Client: The target is histone acetyltransferase HPA2 from Bacillales, possibly just one domain of it: MELQSFNQSYQHLINEYQLVESQLKFTGHPRECLKLASNSRTPILAIVEGKLVTYFDLHQQEGVAPYSDNCNAILVRAFSTEVNEQGKGYAKQALQLLPAYVQKNFPHINEIVLAVNVANTAAQNLYKKCGFKDYGVRRQGPKGELIVMSFLF

The starting design is a 92-residue minibinder: QPPPITEREAANVFHRNRRALARYAENPEKYPAAYALMADREKRRRLIRLLRRRARARGGTAEAFDALLGEFIDEVARSPGRPLDDLLAELE

Structure prediction before any mutation:
Amino acid sequence: MELQSFNQSYQHLINEYQLVESQLKFTGHPRECLKLASNSRTPILAIVEGKLVTYFDLHQQEGVAPYSDNCNAILVRAFSTEVNEQGKGYAKQALQLLPAYVQKNFPHINEIVLAVNVANTAAQNLYKKCGFKDYGVRRQGPKGELIVMSFLF
Amino acid sequence: QPPPITEREAANVFHRNRRALARYAENPEKYPAAYALMADREKRRRLIRLLRRRARARGGTAEAFDALLGEFIDEVARSPGRPLDDLLAELE
Repeated sequence: MELQSFNQSYQHLINEYQLVESQLKFTGHPRECLKLASNSRTPILAIVEGKLVTYFDLHQQEGVAPYSDNCNAILVRAFSTEVNEQGKGYAKQALQLLPAYVQKNFPHINEIVLAVNVANTAAQNLYKKCGFKDYGVRRQGPKGELIVMSFLF
Repeated sequence: QPPPITEREAANVFHRNRRALARYAENPEKYPAAYALMADREKRRRLIRLLRRRARARGGTAEAFDALLGEFIDEVARSPGRPLDDLLAELE
């Protein structure tokens, strides 16, 4: 698995990426997420054997500020796995590669954050296995209370 | 002479040193002060303000603030069961 930032050579992989309606209720399709890209918001592609299996944005500054008072934190958001590639451990693989990717490409970042619904125990357990920890930070989300989990470098 | 540490610079020093504090915060029953500092933004701001004030007596430098933060984290480690507000009151 390789983590890559988006460039135009990957556009065909984004166009082929499939999410079902139940996923689209809670996350945007990567083609829509790309429209939000900016100097502070970087689209990340997880690629296995030339196929886009997982997508997320890394969001600095204004994106992470609602979740952390650390100016050098980065938020993982809009995380999805392609519908035909689910259940293969790709989400875990991407999150395990993420700290090294961040250190290389965002050298001033000292914390990775994500927000997960308190009811989503499966995702919480996945993030714990990937080195994210719950330090007691809570926020209100549109679908209930969120746990903010952190990876500290 | 470097200028006195700003609140933003002090917050950055705090976040660079969070790993030691985070280790104690994993046991919130034993180290409620560490847990509160990790979980509560307003308590963090209060600590940062109090340590910046004390750092002024040592020239107000980032090095003075860093040393005082280290001393406070060591006090948290020596103070099992003590709530953060009691430790902050000792700094006032």

Consultant: All structures and binding outcomes here are computed predictions, not experimental measurements.

Client: How does the mutant with E to D at binder position 9 stack up against the starting design?

Consultant: Roughly level in predicted binding. Both acidic residues sit in helix 1 without a lasting target contact. The starting design remains the current lead.

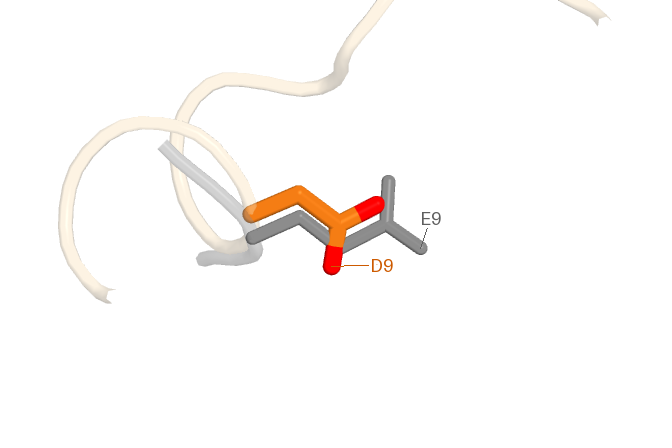
E to D at position 9, with no target residue near enough to draw; close-ups show old side chains in gray, new ones in orange and target residues in blue. The close-ups each come from a single predicted structure, whose polar contacts are dashed; the description keeps to bonds found in a majority of the models.

Client: Do R to T at position 18 and A to Y at position 39 make a tighter or looser binder?

Consultant: Far looser, as predicted. In the current lead, R18 in helix 1 forms a salt bridge with target E111, and A39 in helix 2 rests against target G136. The mutant has no reliable placement. Threonine cannot supply that charge and tyrosine may be too bulky, but either could be responsible.

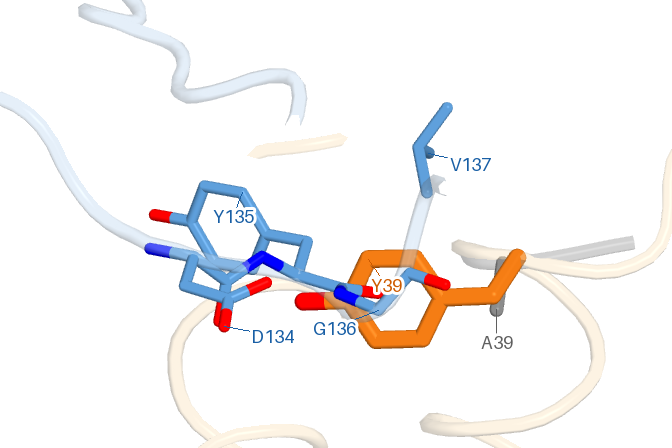
A to Y at position 39, overlaid on the current lead's pose, with target D134, Y135, G136 and V137.

Client: Does M to Q at position 38 outperform the current lead?

Consultant: No, it is predicted to underperform. Both side chains reach from helix 2 to target Y135. Since the contact survives, the likely explanation is that polar glutamine suits the aromatic ring less well than methionine.

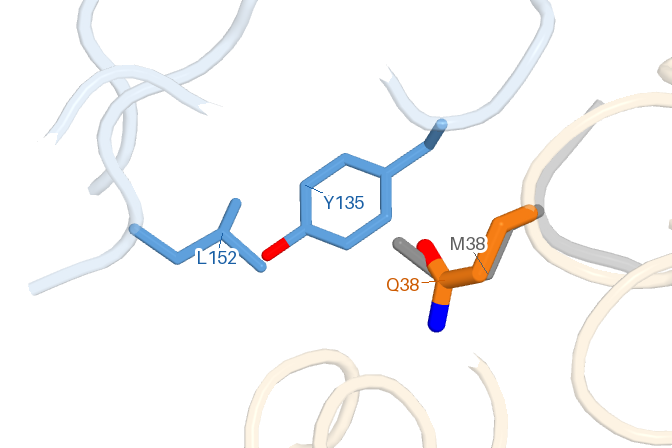
M to Q at position 38, with target Y135 and L152.

Client: How would you rate R to Y at position 16 with R to K at position 41?

Consultant: Harmful to predicted binding. R16 only grazes target N110, and tyrosine adds equally faint contacts with target N72 and H108. In helix 3, R41 lies against target D69, which lysine hardly reaches. Arginine's longer reach may matter, though the two effects cannot be separated.

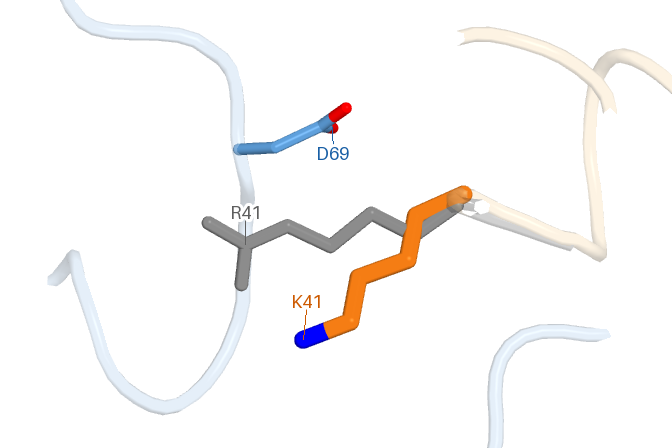
R to K at position 41, with target D69.

Client: Is A to M at position 22 with E to L at position 26 positive, negative or null for affinity?

Consultant: Strongly negative in the prediction. In helix 1, A22 nestles against target Y135, and E26 makes a salt bridge with target K133. Leucine removes that charge pairing and methionine may crowd the ring, but with no dependable pose for the mutant, both explanations are inferences.

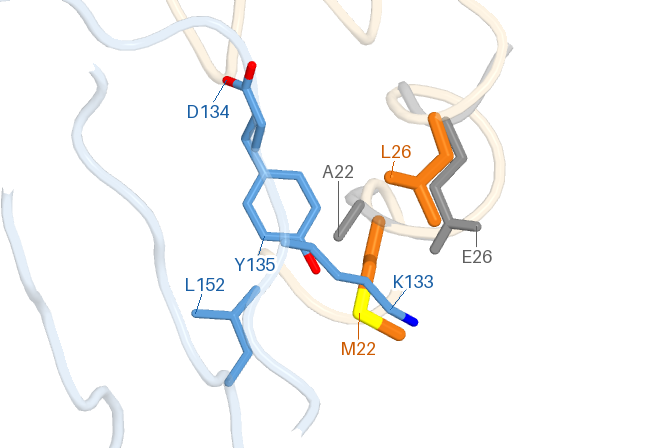
E to L at position 26 and A to M at position 22, with target K133, D134, Y135 and L152.

Client: How does N to H at position 12 with A to P at position 39 compare with the current lead?

Consultant: It is predicted to fall far behind. N12 skims target C71 and N72, whereas histidine forms a hydrogen bond with N72. P39 keeps the contact with target G136 and adds V137, but binder Y35 loses its hold on G136. Proline may distort helix 2, although neither substitution is tested alone.

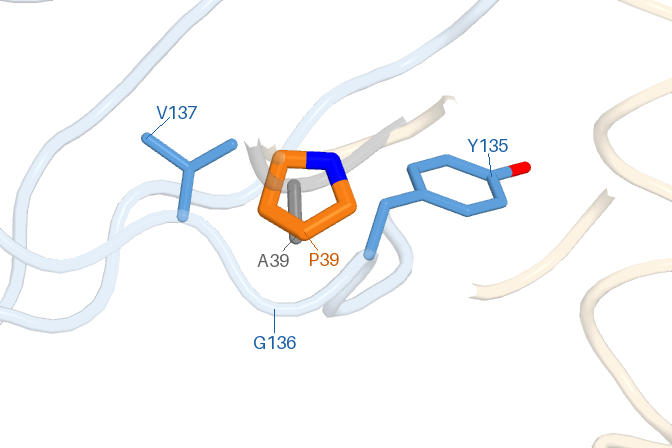
A to P at position 39, with target Y135, G136 and V137.

Client: Is binding tighter or looser with R to F at position 19 and A to L at position 22?

Consultant: Much looser, by prediction. R19 lies against target F153 and hydrogen-bonds to its backbone, a bond phenylalanine's side chain cannot make. Leucine adds bulk beside target Y135. The mutant cannot be placed with confidence, and either change might explain that.

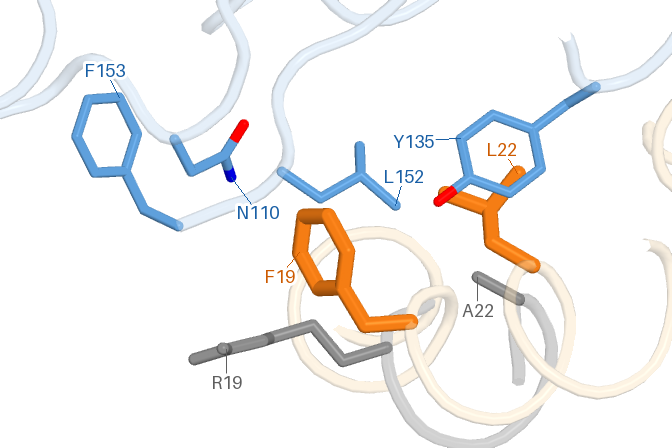
R to F at position 19 and A to L at position 22, overlaid on the current lead's pose, with target N110, Y135, L152 and F153.

Client: Does A to I at position 22 beat the current lead?

Consultant: No, its predicted binding is far weaker. Isoleucine meets target L152 instead of Y135, while binder Y35 gains a hydrogen bond to the backbone of target G136. These new contacts do not make up for the change. All three mutants with a larger residue at 22 fare badly, suggesting that the fit depends on a small one.

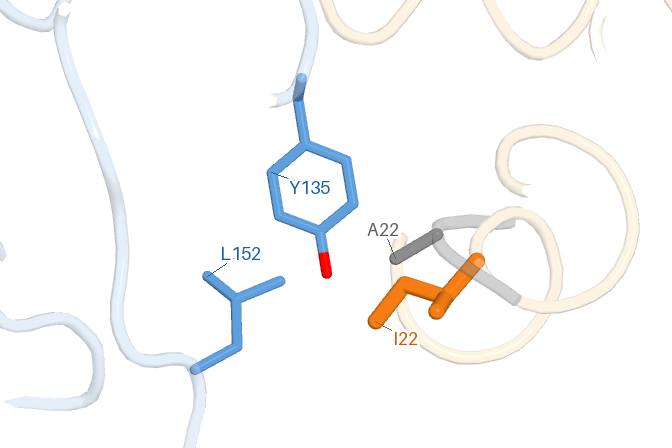
A to I at position 22, with target Y135 and L152.

Client: How do you rate H to F at position 15?

Consultant: Beneficial, the prediction says. Both rings extend from helix 1 onto the target loop residues D69 and N70. The partners are unchanged, so perhaps the larger, less polar ring covers the loop better and sheds water more easily. This mutant becomes the current lead.

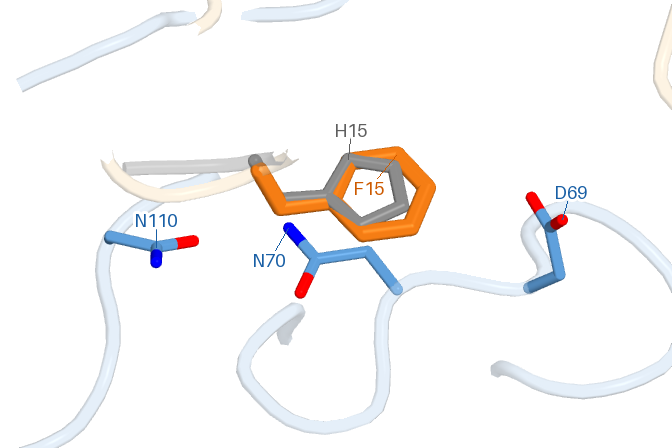
H to F at position 15, with target D69, N70 and N110.

Client: Is A to R at position 89 positive, negative or null?

Consultant: Null for predicted affinity. Neither residue makes a sustained target contact from helix 5, so the added charge has no evident partner.

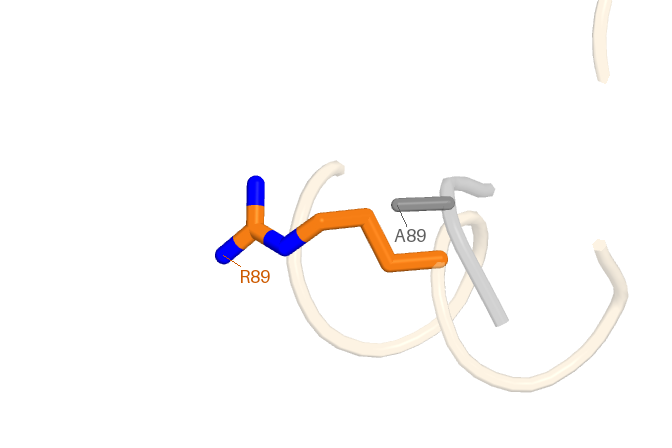
A to R at position 89, with no target residue near enough to draw.

Client: How does R to M at position 16 with R to E at position 45 stack up?

Consultant: About level in the prediction. Methionine brushes target N110 just as arginine does. In helix 3, R45 has only a faint contact with target D69, which glutamate loses. Neither arginine seems essential here, and the current lead stands.

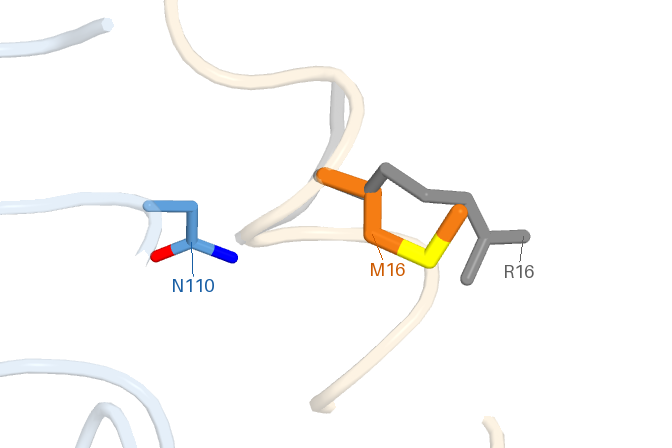
R to M at position 16, with target N110.

Client: Do Y to D at position 35 and A to G at position 39 tighten or loosen binding?

Consultant: They are predicted to loosen it greatly. Y35 and A39 both press on target G136. Aspartate has no stable contact, and glycine only grazes target Y135 and V137. Together they probably strip helix 2 of its close fit, and glycine may also make it less rigid.

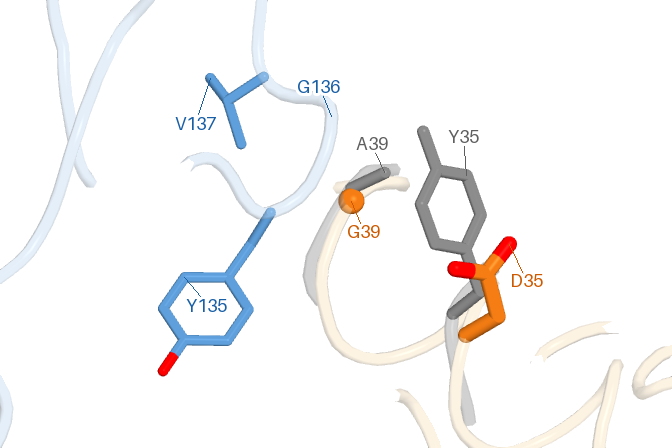
A to G at position 39 and Y to D at position 35, with target Y135, G136 and V137.

Client: Does F to K at position 15 outperform the current lead?

Consultant: No, it is predicted to do far worse. The ring against target D69 and N70 is gone, and no trustworthy pose emerges. Lysine might seem a natural partner for aspartate, but the results with histidine, phenylalanine and lysine suggest that a flat ring matters more here than charge.

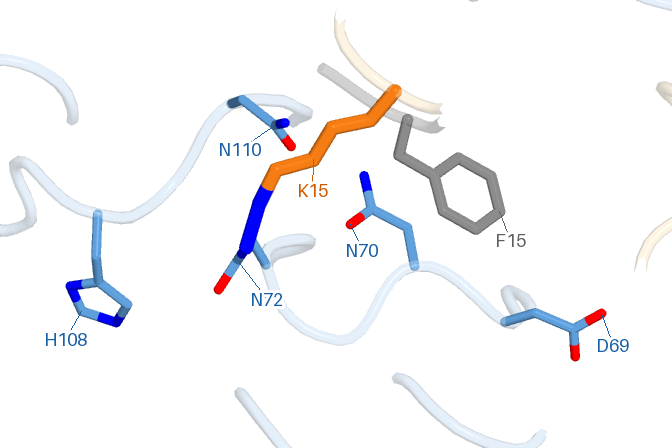
F to K at position 15, with target D69, N70, N72, H108 and N110.

Client: How would you rate R to A at position 16 with A to E at position 20?

Consultant: Beneficial to predicted binding. Alanine keeps the light touch on target N110, and neither residue at 20 holds a target contact, so the contacts do not explain the gain. The pair might stabilize helix 1 or ease its dense positive charge. Both substitutions pass into the current lead.

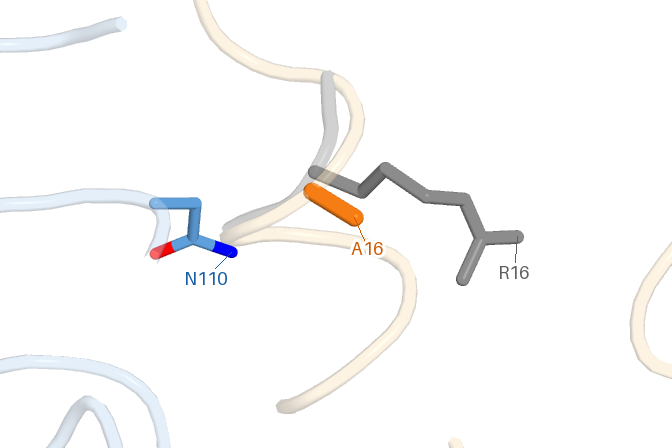
R to A at position 16, with target N110.

Client: Is A to N at position 16 with R to N at position 44 positive, negative or null?

Consultant: Most likely null, going by the prediction. N16 turns a faint contact with target N110 into a hydrogen bond, and binder R41 gains one to the backbone of target P66. In helix 3, however, N44 gives up arginine's salt bridge with target D69. Gains and loss may cancel, and the current lead is kept.

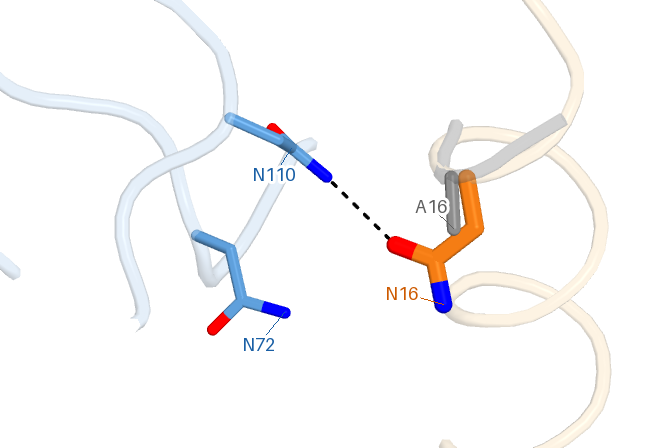
A to N at position 16, with target N72 and N110.

Client: How does A to R at position 89 compare on this newer lead?

Consultant: Roughly level again in predicted binding. Both residues still lack a steady target partner, so alanine stays.

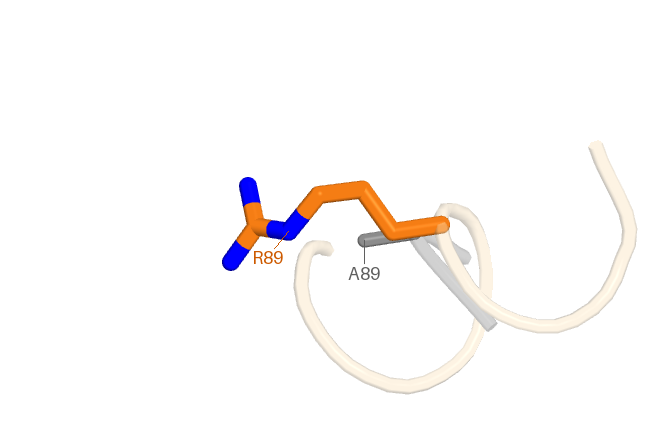
A to R at position 89, with no target residue close enough to show.

Client: Which design is best overall?

Consultant: The one with H to F at position 15, R to A at position 16 and A to E at position 20. It has a confidently modelled interface and is predicted to bind far better than the starting design: QPPPITEREAANVFFANRRELARYAENPEKYPAAYALMADREKRRRLIRLLRRRARARGGTAEAFDALLGEFIDEVARSPGRPLDDLLAELE

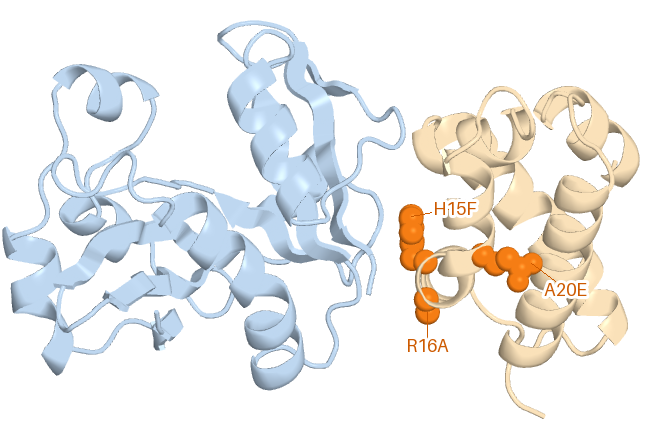
The final complex, with the target in pale blue, the binder in pale orange and side chains that differ from the start as orange spheres.

Client: What does this target want from a binder?

Consultant: The predictions favor an aromatic ring at binder position 15 over target D69 and N70, with phenylalanine the best of those tried. Around target Y135 and G136, they favor a small alanine at 22 and nonpolar methionine at 38, each supported by a single substitution. Tyrosine at 35 and alanine at 39 complete that patch, though their evidence comes from paired changes.

The modelled polar contacts, also never tested singly, call for R18 opposite target E111, E26 opposite target K133, and R19 hydrogen-bonding to the backbone of target L152 and F153. Binder R41, R44 and R45 all form salt bridges with target D69 in the final design, although R41 also sits near the like charge of target R139. Mutants replacing R44 or R45 hold level, so those two look less critical. Positions 9 and 89 seem to matter little, and A16 with E20 is favored as a pair.

The predictions argue against bulk at 22, lysine at 15 and glutamine at 38, and, less certainly, against replacing A39 or removing the polar side chains at 18, 19 and 26. An extra hydrogen bond is no guarantee of better predicted binding, especially where the existing close fit is disturbed.